Designing an antibody against a bacterial cyclase

How can an antibody grip a surface where opposite charges lie among small hydrophobic patches? Burying a charge costs it its water, so each needs a partner or room to stay wet. This largely helical site, on a cyclase from the Terrabacteria group, poses that problem. Nothing here has been made or assayed, so all structures and binding effects are predictions.

Target sequence: MTFMLTRIQVGDYDAWKPMFDKDEPGARGSAKGYRILRSVDNPGEVTLLIEFASVDDAKVGRERLLASGVLDRFADKDLPKIVEEAEAHTY

Starting antibody Fv: VH: QVQLQQPGAELVRPGASVKLSCKASGYTLTYGAMNWFKQRPDQGLEWIGRISPLSGNTHYNQKFKDKAILTVDRSSSTAYMQLSSLTSEDSAVYYCTRLPFDEELGTSTFYWGQGTSVTVSS VL: DVVMTQTPLSLPVSLGDQASISCRSSQTFPEEYEDLFLHWYLQKPGQSPKLLIYKISNRFSGVPDRFSGSGSGTDFTLKISRVEAEDLGVYFCSQLLEIPLTFGGGTKLEIK

Predicted complex (target, then binder):
Amino acid sequence: MTFMLTRIQVGDYDAWKPMFDKDEPGARGSAKGYRILRSVDNPGEVTLLIEFASVDDAKVGRERLLASGVLDRFADKDLPKIVEEAEAHTY
Amino acid sequence: QVQLQQPGAELVRPGASVKLSCKASGYTLTYGAMNWFKQRPDQGLEWIGRISPLSGNTHYNQKFKDKAILTVDRSSSTAYMQLSSLTSEDSAVYYCTRLPFDEELGTSTFYWGQGTSVTVSS
Amino acid sequence: DVVMTQTPLSLPVSLGDQASISCRSSQTFPEEYEDLFLHWYLQKPGQSPKLLIYKISNRFSGVPDRFSGSGSGTDFTLKISRVEAEDLGVYFCSQLLEIPLTFGGGTKLEIK
Repeated sequence: MTFMLTRIQVGDYDAWKPMFDKDEPGARGSAKGYRILRSVDNPGEVTLLIEFASVDDAKVGRERLLASGVLDRFADKDLPKIVEEAEAHTY
Repeated sequence: QVQLQQPGAELVRPGASVKLSCKASGYTLTYGAMNWFKQRPDQGLEWIGRISPLSGNTHYNQKFKDKAILTVDRSSSTAYMQLSSLTSEDSAVYYCTRLPFDEELGTSTFYWGQGTSVTVSS
Repeated sequence: DVVMTQTPLSLPVSLGDQASISCRSSQTFPEEYEDLFLHWYLQKPGQSPKLLIYKISNRFSGVPDRFSGSGSGTDFTLKISRVEAEDLGVYFCSQLLEIPLTFGGGTKLEIK
């Protein structure tokens, strides 16, 4: 599985979530799905896992996200990384 | 074909404000940001800020946060930049442009507007 | 802010010469983003800047193959293998990843 991984301190999750849903940049146009993970100790911090069919599709999504300016207002963030699942286990 | 239309020149008085337009033609403003740059003679390009046309969200270079206000009118496909409290330091050519980040548009040339020459004089 | 430093400021050449323009960033970019937003532009007198090379080394549509870009880390180079009259003007490098977006100060390519 290929993911775009992004960590953002969004502050007010409920204020941020509608903007995520709109996908103004078109960053999820070819995505297969996503997970939104919220920090337990800091619920305004989100980690986004956006699944794509390929690394190339994920790179297109990342380029759109970075060029759109929608991340500009977040000072506390990690820029999006493209990652692949190396291993998954269920215990 | 010109895709971003800017007026050629504006002559303004010190202390006044001016609102510069950047009209997109031949396509709808949807993806990417509209960026604005300042270029003075013999100086490089300075980024003023950008605006997302769908949300209206803006981000400004700190140097220009008290000088420039960016807006978009999606119904007319026009971006605007208002410059306030003009001084001789604001005399420059101002460009609007969409930068080449969106591979989905693949074959499209992202054009810079032709620029608006702002002259601040008494 | 990321400062982009171009050298030389002025590059006098004869037609047919090779030309080389250097651009240095004040910081490295993370390796996975390094090439995404490093571009070169040409601005001719009275015109707006035009995209020449994108993502360090890719020629934009219609750009002749005598133009090439290269580099990594903090050091980037634009080369013109045989300068023609249409190549004269001011060349800018840019980084469009970190806000504020920044351009180099420009290199004027001109006839000796």

Numbering runs sequentially along each chain. Antibody residues are marked VH or VL, and unmarked residues belong to the target. At the start, VH CDR-H2 meets Glu24 and Asp72, CDR-H3 meets Glu63, Arg64 and Ala67, and VL covers Arg62, Leu66 and Leu79. Each step mutates the best design so far and is compared with it.

The first step makes VH Ser55 to Asp, VH Asn57 to Tyr, VH Pro100 to Gly and VL Tyr33 to Phe, and predicted affinity increases. VH 55 trades hydrogen bonds with Glu24 for a salt bridge with Arg73, while the new tyrosine lies against Asp72 and Arg73. Without its hydroxyl, VL 33 loses its backbone hydrogen bonds but still rests on Arg62 and Leu79. VH 100 has no lasting contact either way. The pose also shifts, so credit cannot be divided. All four mutations are kept.

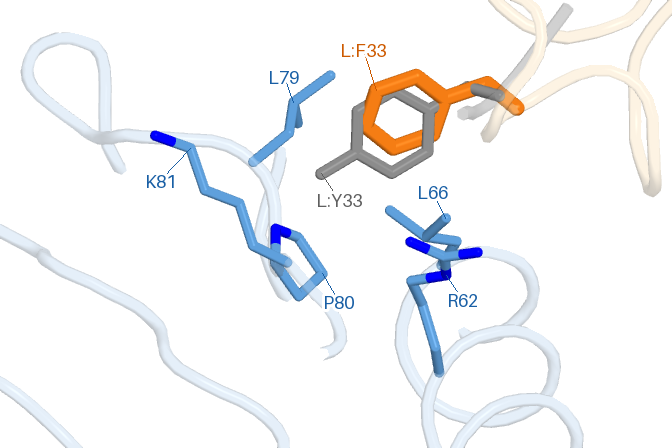
VL Tyr33 to Phe near Arg62, Leu79 and Pro80, with the old side chain gray, the new one orange and the target blue. The close-ups each come from a single predicted structure, whose polar contacts are dashed; the text follows the consensus of the predictions, so the two can differ.

With VH Tyr31 to Phe, VH Tyr57 to Glu and VL Glu32 to Tyr, computed binding goes down sharply. No reliable pose emerges. Plausibly, VH Glu57 is repelled by Asp72, and VL Tyr32 certainly cannot replace the glutamate's salt bridge with Arg62.

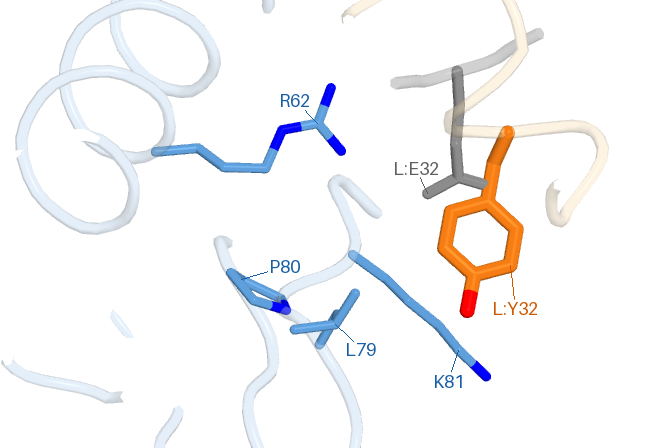
VL Glu32 to Tyr beside Arg62, Leu79 and Lys81.

The combination of VH Glu103 to Pro, VH Ser108 to Ile and VL Ile99 to Thr is predicted to bind better. VH 103 gives up a salt bridge with Arg64, and VH 108 exchanges a backbone hydrogen bond to Glu63 for packing against it. VL 99 loses only a faint contact with Asp72. Covering the hydrocarbon part of a glutamate may be worth more here than an exposed ion pair. These mutations carry forward.

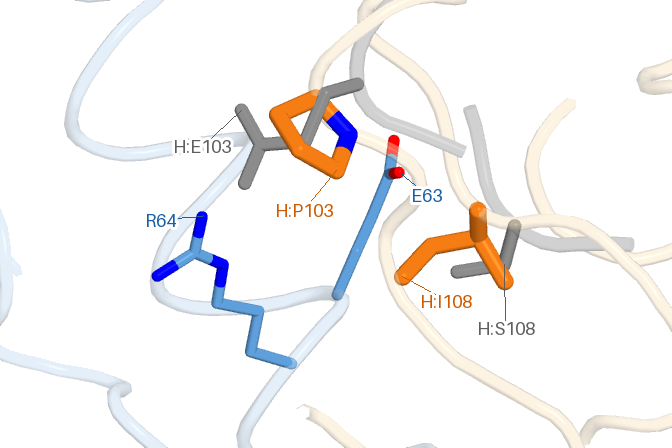
VH Ser108 to Ile and VH Glu103 to Pro near Glu63 and Arg64.

Next come VH Ser52 to Glu, VH Leu54 to Ile, VH Leu99 to Ile and VL Phe37 to Leu, which are predicted to be severely damaging. The complex cannot be placed with confidence. The old leucines touch Glu24 and Ala67, and the phenylalanine Leu66. One suspect is the long, charged side chain at VH 52, where serine already grazes Val70 and Arg73.

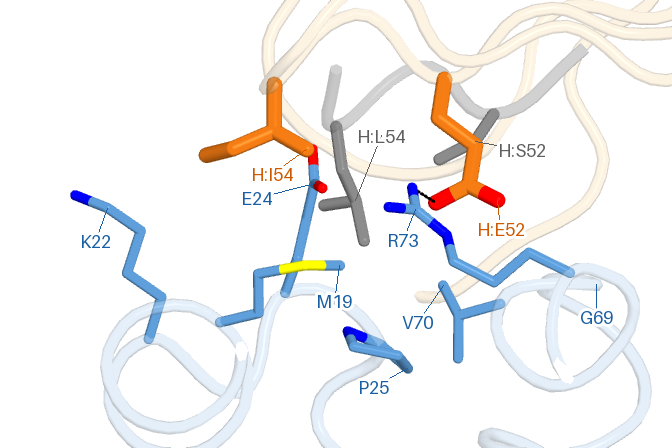
VH Leu54 to Ile and VH Ser52 to Glu near Glu24, Val70 and Arg73.

After VH Tyr31 to Ser, VH Ser52 to Ala and VH Leu54 to Ala, the modelled interface improves. VH 31 and VH 54 exchange packing around Glu24 and Pro25 for light contact, and VH Ala52 settles on Gly69. VH Thr30 gains a hydrogen bond to the Glu24 backbone, suggesting that smaller side chains let the loops approach more closely. This becomes the best design so far.

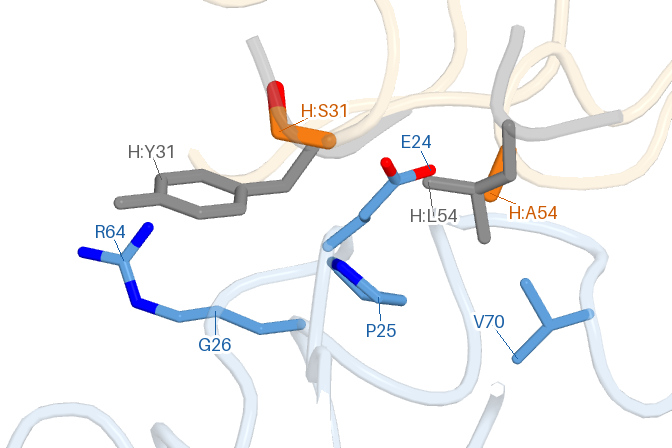
VH Tyr31 to Ser and VH Leu54 to Ala near Glu24, Pro25 and Arg64.

Predicted affinity decreases steeply with VH Arg50 to His, VH Tyr57 to His and VH Leu99 to Ile, and no trustworthy pose remains. The arginine pairs with Asp72 and the tyrosine covers it. Shorter, mostly neutral histidine probably replaces that salt bridge poorly.

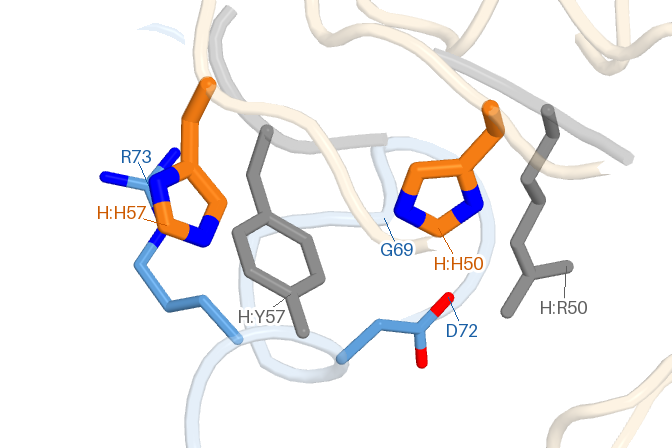
VH Tyr57 to His and VH Arg50 to His beside Asp72 and Arg73.

A design with VH Ser31 to Asp, VH Ala54 to Leu and VH Thr107 to Val is predicted to bind worse. VH 31 and VH 107 lose their light contacts. The leucine reaches Glu24, but VH Thr30 leaves it and VH Ala52 leaves Gly69, as though added bulk props the loops away.

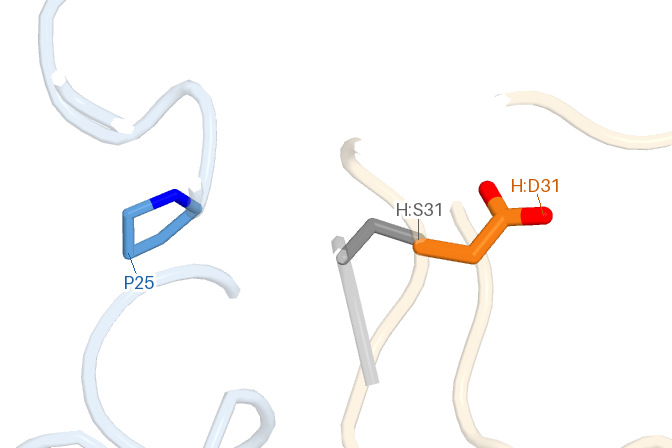
VH Ser31 to Asp near Pro25.

VH Gly32 to Ala, VH Asp55 to Asn, VH Tyr57 to Asn and VL Phe33 to Tyr make the modelled interface deteriorate badly. VH 32 changes little, and VH 55 swaps its salt bridge for a hydrogen bond to the Val70 backbone. VH 57 no longer covers Asp72, and VL 33 gives up Leu79 while bonding to the Pro80 backbone. The new bonds may not repay the lost packing and the broken VH Thr30 hydrogen bond.

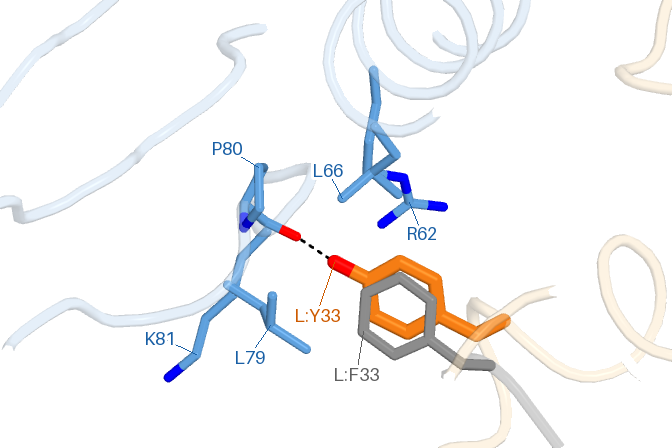
VL Phe33 to Tyr near Arg62, Leu79 and Pro80.

Computed binding goes down with VH Ala54 to Glu, VH Leu99 to Val and VH Phe101 to Leu. Valine still touches Ala67, but leucine reaches only Arg64, whereas the ring also spans Val60. The glutamate presses against Glu24, another acid, and both VH Thr30 and VH Ala33 lose hydrogen bonds to the target backbone.

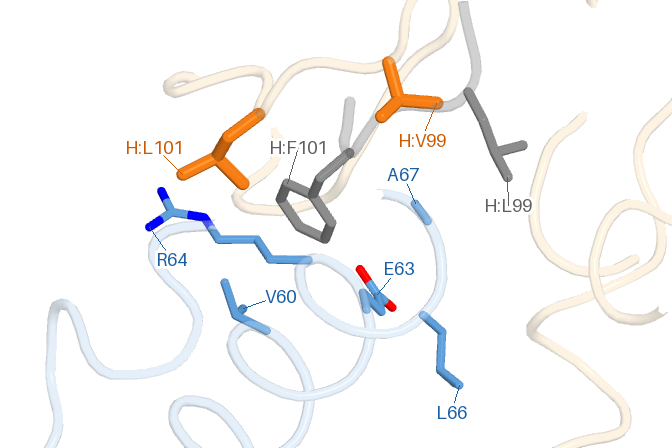
VH Phe101 to Leu and VH Leu99 to Val near Val60, Arg64 and Ala67.

Together, VH Tyr57 to Val, VH Leu99 to Arg, VH Phe101 to Tyr and VH Gly106 to Ala are predicted to be highly damaging. The arginine gains a salt bridge with Glu63 but abandons Ala67, and the valine uncovers Asp72. VH 101 keeps its partners, while VH 106 loses a slight touch on Glu63. The ion pair apparently cannot offset the losses, which again include the VH Thr30 bond.

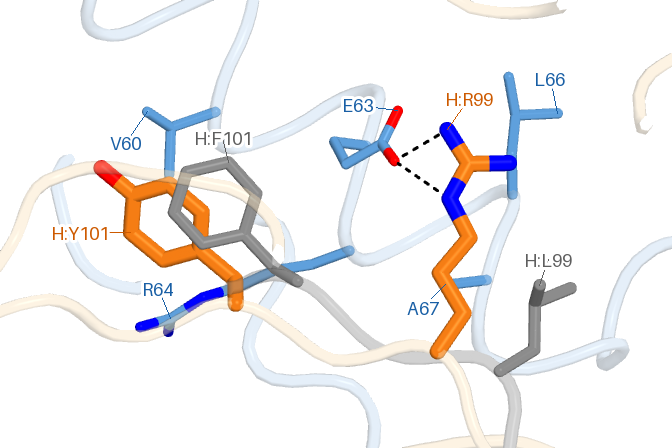
VH Phe101 to Tyr and VH Leu99 to Arg near Val60, Glu63 and Ala67.

With VH Ala33 to Leu, VH Gly106 to Leu and VL Phe33 to Thr, the antibody is predicted to bind much worse. The leucines find new packing, on Ser68 and Gly69 and on Val60 respectively. However, VH 33 loses its backbone bond to Ala67, and threonine misses Leu79. VH Thr30 and VH Ala52 also disengage, consistent with crowding.

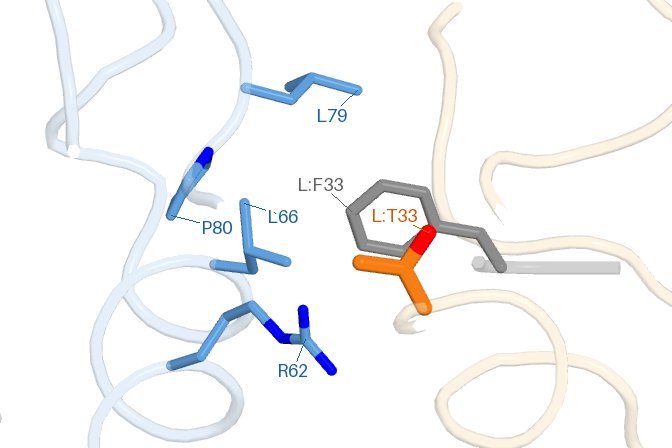
VL Phe33 to Thr near Arg62, Leu66 and Leu79.

The set VH Asp55 to Asn, VL Phe29 to Pro, VL Glu31 to Pro and VL Glu98 to Leu is predicted to be advantageous. Asparagine again replaces the Arg73 salt bridge with packing and a backbone hydrogen bond at Val70, so it is unlikely to explain the earlier drop alone. VL Leu98 just brushes Leu79. Neither new proline holds the target, yet VL Pro30 now meets Leu79 and VL Glu32 engages Arg62 and Lys81, perhaps because the loop is stiffer. All four are retained.

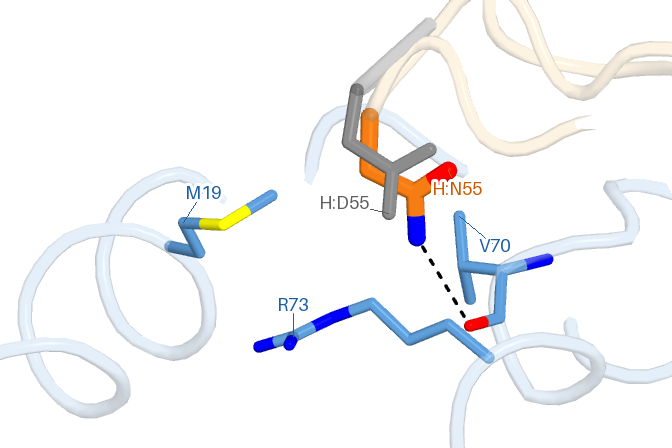
VH Asp55 to Asn beside Met19, Val70 and Arg73.

Following VH Thr30 to Tyr, VH Ala54 to Glu, VL Glu32 to Tyr and VL Phe33 to Val, computed binding goes far down. VL Tyr32 adds contacts around Leu79, but the valine scarcely reaches the patch the phenylalanine covers. VH 30 loses its hydrogen bond, VH Glu54 brings like charge to Glu24, and VH Asn55 leaves Val70.

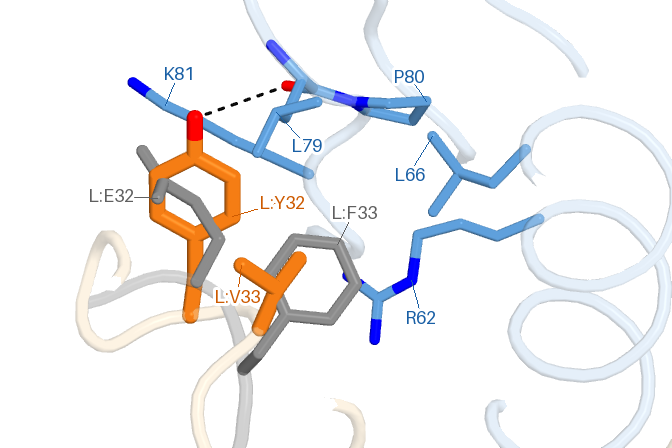
VL Glu32 to Tyr and VL Phe33 to Val near Arg62, Leu79 and Lys81.

The modelled interface deteriorates markedly with VH Ser31 to Pro, VH Ala52 to Val and VH Leu99 to Ile. Proline now presses on Glu24, valine adds Val70 to Gly69, and isoleucine keeps Ala67. Yet the VH Thr30 and VH Ala33 hydrogen bonds vanish, suggesting that these shapes disturb a close fit.

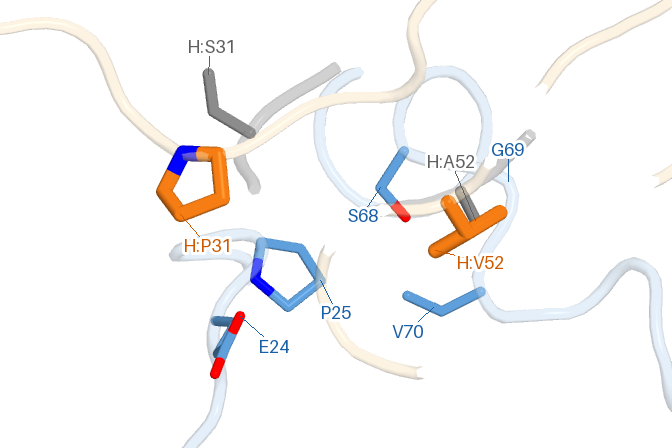
VH Ala52 to Val and VH Ser31 to Pro near Glu24, Gly69 and Val70.

For VH Ala54 to Leu, VH Asn55 to Ser and VL Phe33 to Tyr, predicted affinity decreases greatly. The tyrosine keeps its packing and bonds to the Pro80 backbone, so its contacts do not explain the drop. More likely causes are serine losing Val70 and leucine taking the place of VH Thr30 against Glu24.

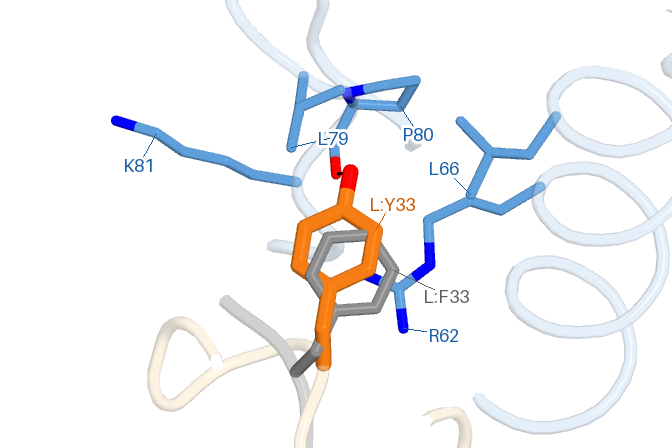
VL Phe33 to Tyr near Arg62, Leu66 and Pro80.

Combining VH Tyr57 to His, VH Gly100 to Pro and VL Glu32 to Asp is predicted to bind far worse. Histidine keeps Asp72 and Arg73, but the shorter aspartate loses the Arg62 bond and only skims Lys81. Proline may reshape CDR-H3, which gains backbone bonds to Glu63 while VH Leu99 leaves Ala67. VH Thr30 also detaches.

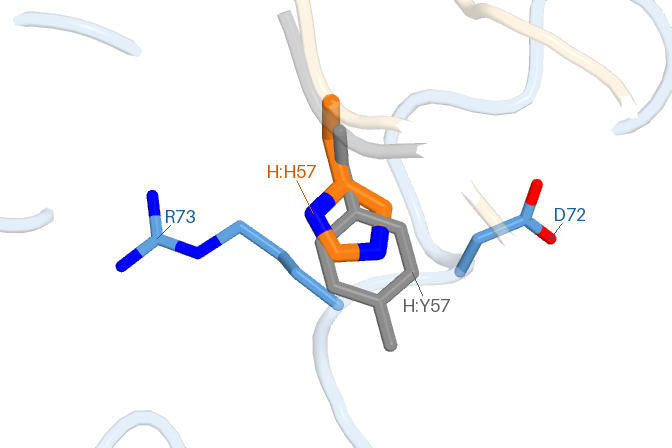
VH Tyr57 to His beside Asp72 and Arg73.

The best design overall comes from step twelve and includes the mutations of steps one, three and five. It has a confidently modelled interface and is predicted to bind far better than the start.

Final antibody: VH: QVQLQQPGAELVRPGASVKLSCKASGYTLTSGAMNWFKQRPDQGLEWIGRIAPANGYTHYNQKFKDKAILTVDRSSSTAYMQLSSLTSEDSAVYYCTRLGFDPELGTITFYWGQGTSVTVSS VL: DVVMTQTPLSLPVSLGDQASISCRSSQTPPPEFEDLFLHWYLQKPGQSPKLLIYKISNRFSGVPDRFSGSGSGTDFTLKISRVEAEDLGVYFCSQLLLTPLTFGGGTKLEIK

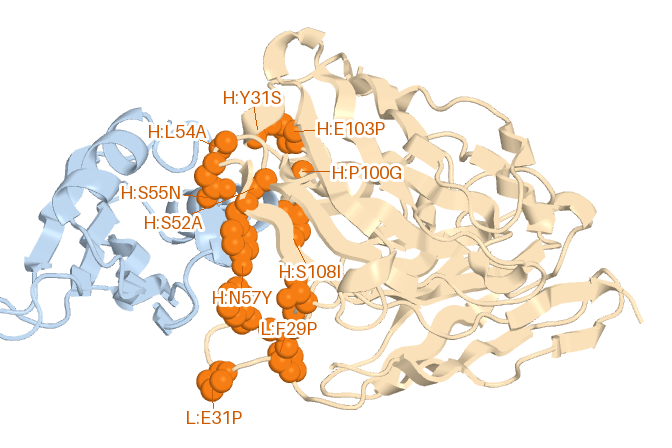
The final complex, with the target pale blue, the antibody pale orange and side chains that differ from the start as orange spheres.

Because mutations come in groups, preferences at single positions remain inferences. The predictions favor close backbone contact: VH Thr30 with Glu24, VH Ala33 with Ala67 and VH Asn55 with Val70, helped by small side chains at VH 31, 52 and 54. They favor aromatic rings at VH Tyr57 over Asp72 and Arg73, VH Phe101 over Val60 and Arg64, and VL Phe33 over Arg62, Leu66 and Leu79. Aliphatic VH Leu99 and VH Ile108 cover Ala67 and Glu63, and VL Glu32 reaches Arg62 and Lys81. Salt bridges join VH Arg50 to Asp72, VH Arg74 to Glu24 and VL Glu34 to Lys59. The predictions disfavor bulk near Gly69, bulk or acid at VH 54, shrinking those aromatic rings, and gaining side-chain contacts at the expense of the backbone hydrogen bonds around Glu24 and Ala67.